# Fitting a minibinder to a greasy patch with a charged rim

This site on the double zinc ribbon domain-containing protein from Bacteria candidate phyla poses a mixed chemical problem. Hydrophobic side chains along the target's first helix and the following loop lie beside a surface rich in arginine and lysine. A binder must cover the greasy part without stranding charged groups away from water or a partner.

Target sequence: MWKEWALAFVDLLFPPFCPLCRARLDEGRRDPLCGPCWDGLERLPPPYCRTCGRPFPAFEGGRPVEGSPCEACRRRRPPFGYARAAAVYGERVREAVHALKFKGKTALARPLGDLLAEAGSAMLAVGAVDCLVPVPLHPSREAERGFNQSVLLANRVGRRWGVPVEPRALRRRRPTLSQTDLDAERRRANVRGAFTLSRSAAVEGRHVLLIDDVFTTGATVAECARVLLEAGASAVGVLTLARVP

Starting binder, with 72 residues and four helices: DINSLLRGMSIEQLEAFFRTLLGLARRPAVRDDIESGARRIIRNKRESGGENSDNDLDSARALAYDAAEEAP

All structures here are computed models, and all outcomes are predictions drawn from them, not measurements. Each design makes one or two swaps in the binder and is compared with the parent sequence, meaning the best design so far.

## Helix 4 and the neighboring helix 3

The binder's Asn55 hydrogen-bonds to the backbone of target Lys103 and rests against Lys105. Binder Tyr65 lies against target Val10, Arg30 and Arg110 and hydrogen-bonds to Asp11. Say we introduce Asn55Val and Tyr65Asp: gain, loss, or no real change in predicted binding?

Loss. The model cannot place this design reliably. Losing the ring and the asparagine's hydrogen bond could both hurt, but their effects cannot be separated.

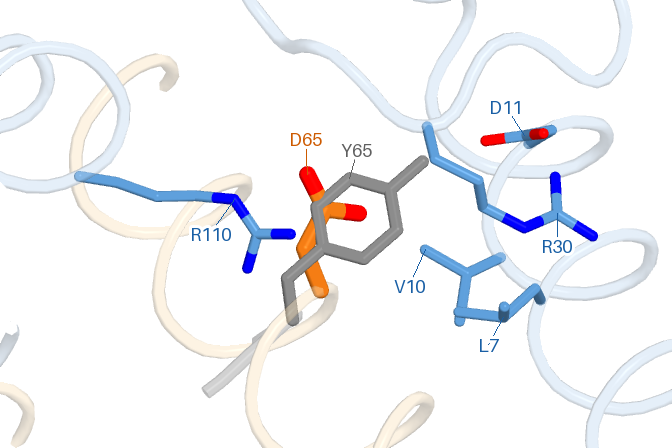
Tyr65Asp, with the old side chain in gray, the new one in orange, and target residues including Val10, Asp11 and Arg110 in blue. Only one of the repeated predictions is pictured each time, with dashes for its possible hydrogen bonds; the text goes by what most predictions agree on, which may be fewer bonds.

Binder Arg43 grazes the target from Ala143 to Gly146, while Asp66 forms salt bridges with target Arg110 and Arg156 and a backbone hydrogen bond to Arg159. What do Arg43Phe and Asp66Asn do to predicted affinity?

They lower it, and no dependable pose emerges. Removing a negative charge among arginines is a plausible cause, although the phenylalanine may contribute.

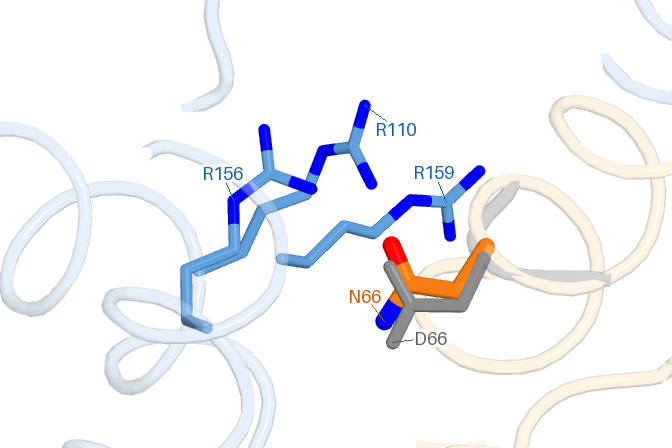
Asp66Asn, overlaid on the parent's pose, with target Arg110, Arg156 and Arg159.

Binder Ser36 hydrogen-bonds to the backbone of target Gly146, and Glu70 only brushes target Arg159. What is the verdict on Ser36Ala with Glu70Asn?

Detrimental, by prediction, with the binder's placement uncertain. Either the missing hydroxyl or the reduced negative charge could be responsible.

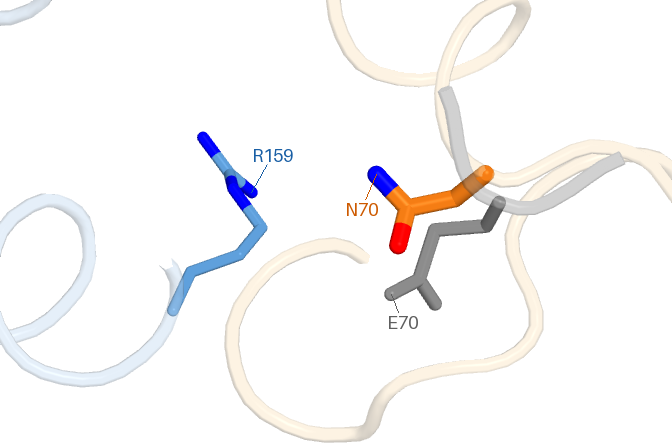
Glu70Asn with target Arg159.

Binder Arg61 lies against target Phe14 and Pro16. Does Arg61Trp bring a gain, a loss, or no real change in modelled binding?

A loss. The new contacts cannot be read with confidence, but a broad, rigid indole may not fit where a flexible arginine follows the loop.

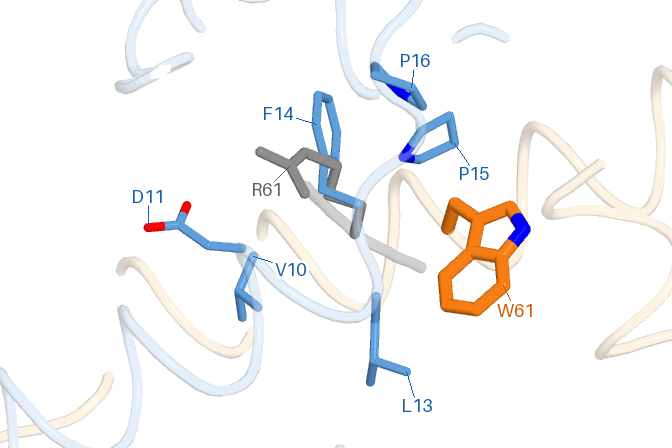
Arg61Trp with target Phe14, Pro15 and Pro16.

Binder Ser59 hydrogen-bonds to target Thr106, and Asp66 pairs with target Arg110 and Arg156. How do Ser59Tyr and Asp66Glu affect expected affinity?

They reduce it, leaving no trustworthy pose. Tyrosine may crowd the serine's spot, or glutamate may carry the same charge too far out.

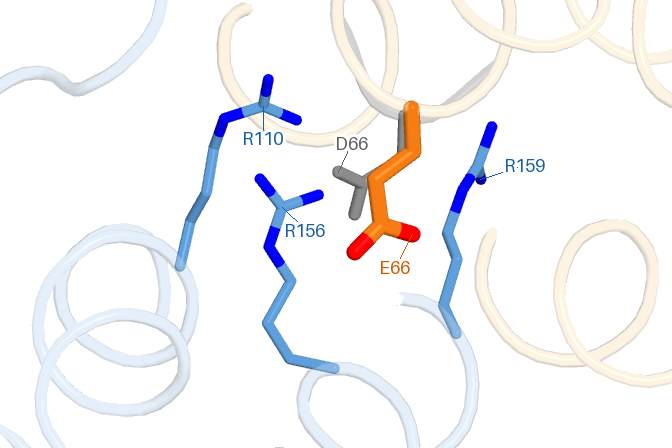
Asp66Glu with target Arg110, Arg156 and Arg159.

Binder Tyr65 sits among target Val10, Asp11, Arg30 and Arg110. What is the verdict on Tyr65Glu alone?

Predicted to be detrimental. The pose is unresolved, but this swap isolates position 65. Glutamate probably sacrifices the ring's packing and may repel Asp11 despite the nearby arginines.

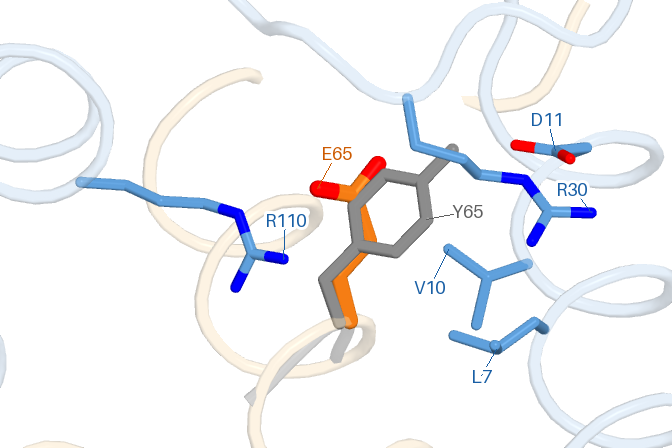
Tyr65Glu, overlaid on the parent's pose, with target Val10, Asp11, Arg30 and Arg110.

## The target's first helix and following loop

Ile2, on binder helix 1, touches target Leu13. Say we make Ile2Tyr: gain, loss, or no real change?

No real change in predicted binding, so the swap is not kept. The tyrosine meets target Pro15 instead, apparently trading one peripheral contact for a comparable one.

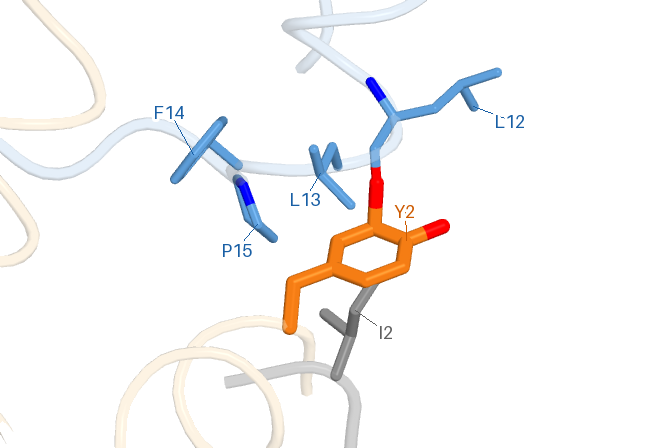
Ile2Tyr with target Leu13, Phe14 and Pro15.

Asp58, on binder helix 4, forms a salt bridge with target Arg22. What does Asp58Thr do to computed affinity?

It lowers it, and the binder has no reliable placement. Neutral threonine cannot form that bridge, and its branching may also suit the helix poorly.

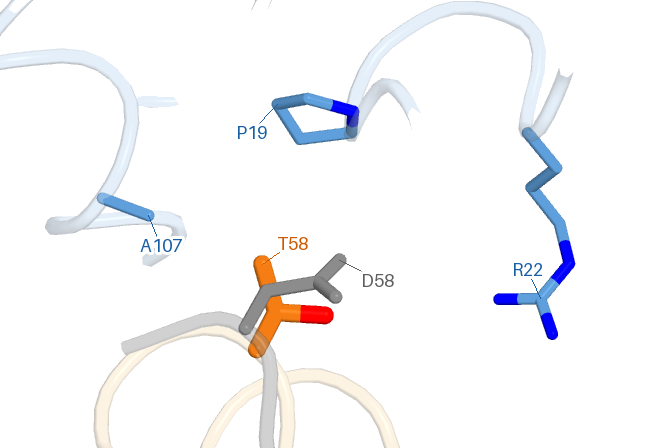
Asp58Thr with target Pro19, Arg22 and Ala107.

Binder Leu57 skims target Phe14, while Tyr65 covers target Val10 and hydrogen-bonds to Asp11. What is the verdict on Leu57Phe with Tyr65Trp?

Neutral in the prediction, so the start remains the parent sequence. Phe57 still only skims Phe14. Trp65 contacts target Leu7, Val10, Asp11, Gly28 and Arg110 without the hydrogen bond, and binder Glu69 loses its bridge to Arg156. Aromatic packing at 65 may matter more than the hydroxyl.

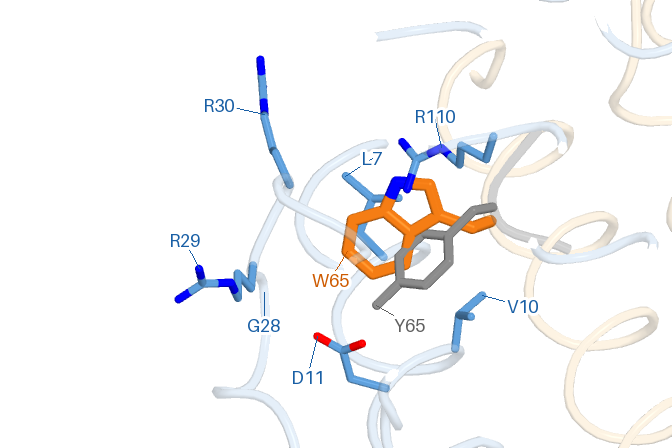
Tyr65Trp with target Leu7, Val10, Asp11, Gly28 and Arg110.

Ala68, late in binder helix 4, touches target Ala6 and Leu7. With Ala68Ile, should we expect a gain, a loss, or no real change?

A predicted gain, and this design becomes the parent sequence. Isoleucine keeps those contacts and reaches target Trp2 and Lys3, while the backbone of binder Ala71 gains a hydrogen bond to Lys3. Burying more nonpolar surface likely outweighs the contacts that binder Asp66 and Glu69 lose around target Arg156 and Arg159.

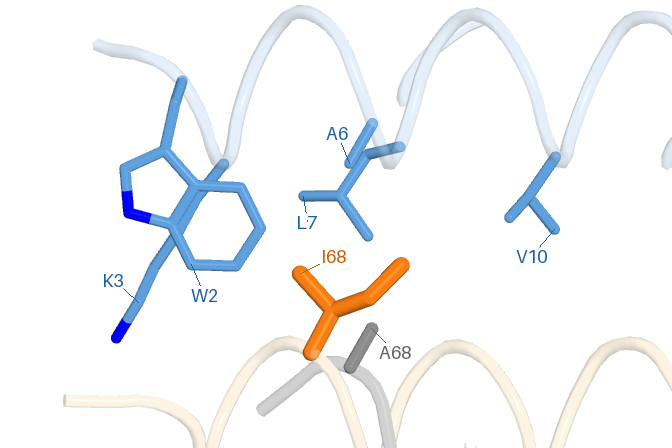
Ala68Ile with target Trp2, Lys3, Ala6 and Leu7.

In this parent sequence, Ala60 touches target Phe14, and Glu70 forms a salt bridge with target Arg159. What do Ala60Met and Glu70Asp do to predicted affinity?

They raise it greatly, and both are carried forward. Met60 also lies against Phe14, Asp70 has no lasting target contact, and binder Arg43 gains a hydrogen bond to the backbone of target Ala143. Methionine may cover the ring more fully, but neither swap is tested alone, and the contacts do not explain so large a gain.

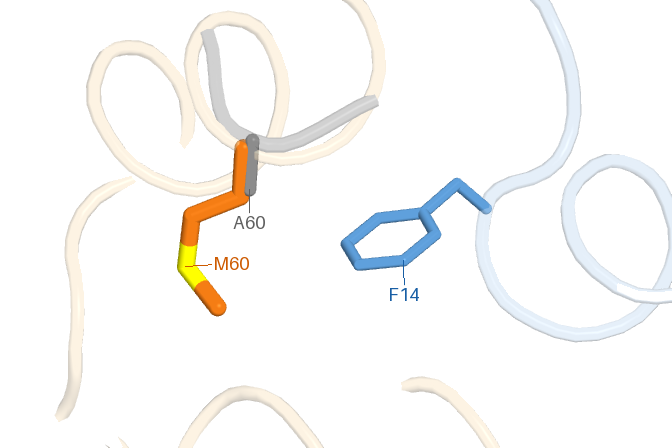
Ala60Met with target Phe14.

## Helix 3 and the surrounding interface

Ala29, on binder helix 3, touches target Asn155 and hydrogen-bonds to it through the binder's backbone. What is the verdict on Ala29Ser?

Beneficial, by prediction, and it joins the parent sequence. Serine still touches Asn155 but lacks that hydrogen bond, so the contacts offer no explanation. A small polar residue may simply suit the start of this helix.

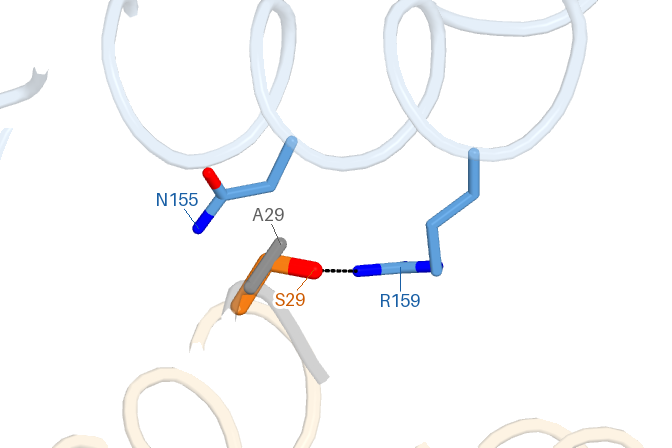
Ala29Ser with target Asn155 and Arg159.

Ser59, within binder helix 4, hydrogen-bonds to target Thr106. Say we introduce Ser59Pro: gain, loss, or no real change?

A large predicted loss. Proline touches target Ala107 but forfeits the hydrogen bond, and binder Arg61 loses its bond to the backbone of target Phe17. Lacking a backbone amide hydrogen, proline probably also distorts the helix.

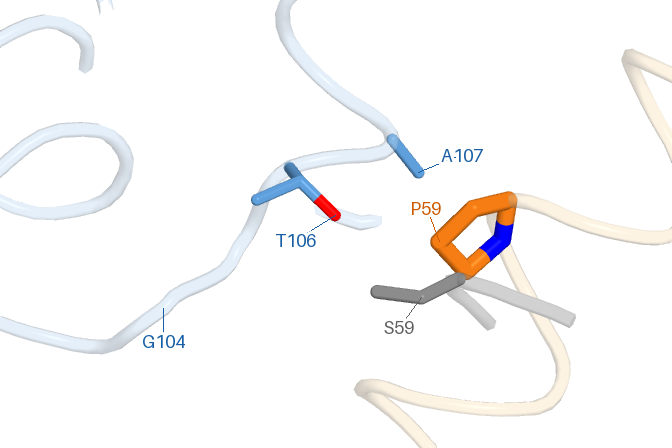
Ser59Pro with target Gly104, Thr106 and Ala107.

Leu6, on binder helix 1, rests on target Leu13 and Phe14, whereas Asp32 on helix 3 has no consistent target partner. What do Leu6Ile and Asp32Leu do to modelled affinity?

They lower it sharply. Both positions' target contacts are unchanged, yet binder Ser29 loses its contact with target Asn155, Asp33 its hydrogen bond there, and Val30 its contact with target Arg159. Helix 2 gains hydrophobic contacts, suggesting that the binder shifts. Either swap could be the cause.

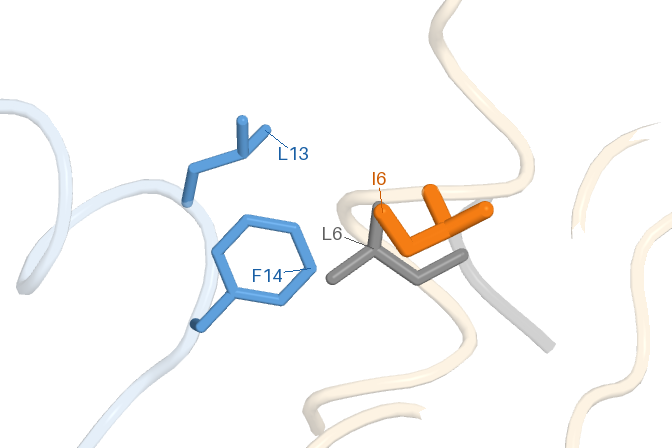
Leu6Ile with target Leu13 and Phe14.

Arg27, in the binder loop before helix 3, just reaches target Arg159. What is the verdict on Arg27Ser?

Predicted to be neutral, and the parent sequence stands. Serine makes no persistent target contact. Removing a like charge might seem useful, but this pair is probably too loosely associated to matter.

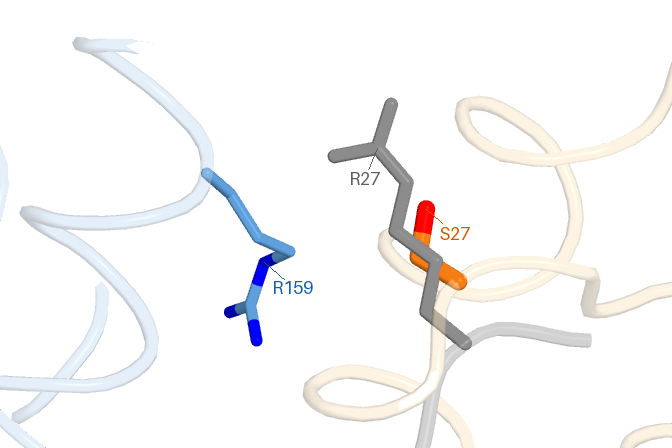
Arg27Ser with target Arg159.

Binder Tyr65 now contacts target Leu7, Val10, Asp11, Arg30 and Arg110, while Asp66 bridges to target Arg110, Arg156 and Arg159. Do Tyr65Met and Asp66Gln bring a gain, a loss, or no real change?

A large loss in predicted binding. Methionine retains only Leu7 and Arg110, glutamine hardly engages the arginines, and helix 3 loses contacts with Asn155 and Arg159. Giving up both ring and charge likely explains the drop, in unknown proportions.

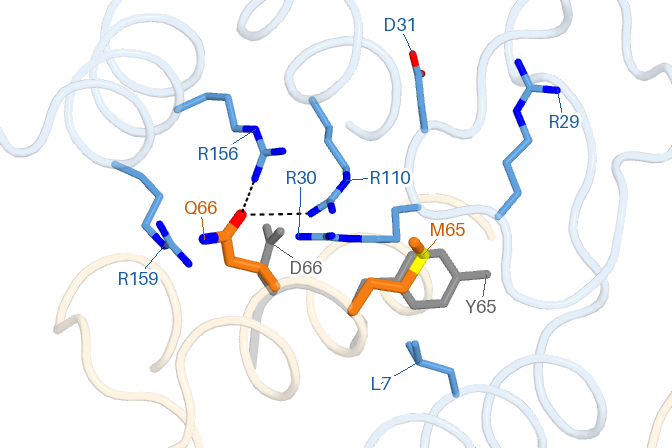
Tyr65Met and Asp66Gln with target Leu7, Arg30, Arg110, Arg156 and Arg159.

Binder Ser29 sits against target Asn155. What does Ser29Asp do to expected affinity?

It lowers it. Aspartate still touches Asn155, and binder Arg27 now leans on target Arg159, so the contacts give no clear cause. Partly burying a carboxylate without forming a salt bridge may be costly.

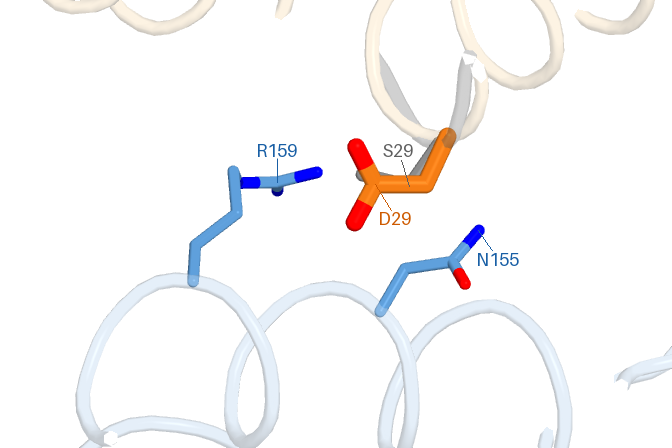
Ser29Asp with target Asn155 and Arg159.

Arg40, on binder helix 3, hydrogen-bonds to target Thr106 and lies against it and Phe147. What is the verdict on Arg40Gln?

Detrimental, the model predicts. Glutamine only grazes target Arg145 and Gly146, and is probably too short to replace arginine's contacts.

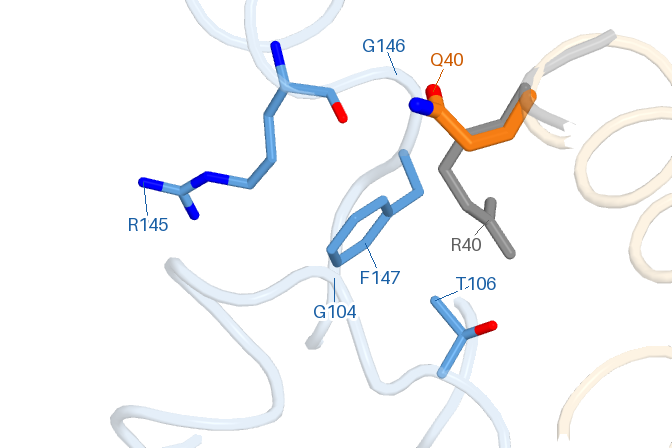
Arg40Gln with target Thr106, Arg145, Gly146 and Phe147.

## The whole interface

The best design overall carries Ala29Ser, Ala60Met, Ala68Ile and Glu70Asp. It is predicted to bind far better than the start, and its interface is modelled with confidence.

Final sequence: DINSLLRGMSIEQLEAFFRTLLGLARRPSVRDDIESGARRIIRNKRESGGENSDNDLDSMRALAYDAIEDAP

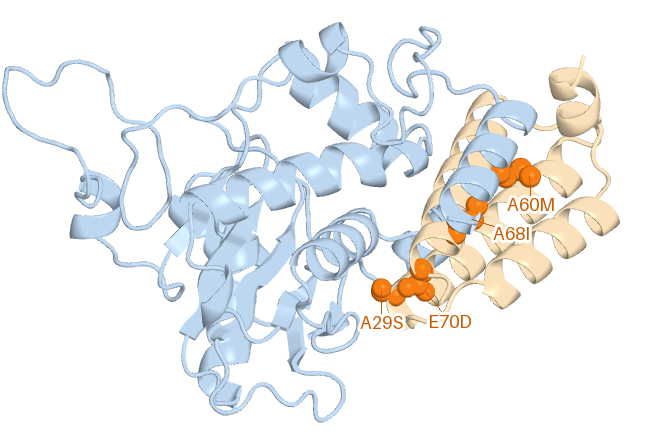
The final complex, with the target in pale blue, the binder in pale orange, and side chains that differ from the start as orange spheres.

The predictions favor a binder whose helix 4 answers both chemistries of the site. For the hydrophobic part, that means isoleucine over alanine at 68, against target Trp2, Ala6 and Leu7, and an aromatic ring at 65, over target Val10. Near target Phe14, they favor arginine over tryptophan at 61, and methionine at 60, though the latter is tested only together with Asp70.

For the polar part, they favor aspartate at 58, facing target Arg22, and probably at 66, facing target Arg110, Arg156 and Arg159, although every swap at 66 comes with another. Near target Thr106, they favor a long arginine at 40 and a small serine at 59. Beside target Asn155, serine at 29 ranks above alanine or aspartate.

The predictions argue against proline within helix 4, an acid in place of the ring at 65, and neutralizing the aspartates at 58 and 66. Extra bulk or negative charge is no general recipe here, since each side chain has to fit its own part of the surface.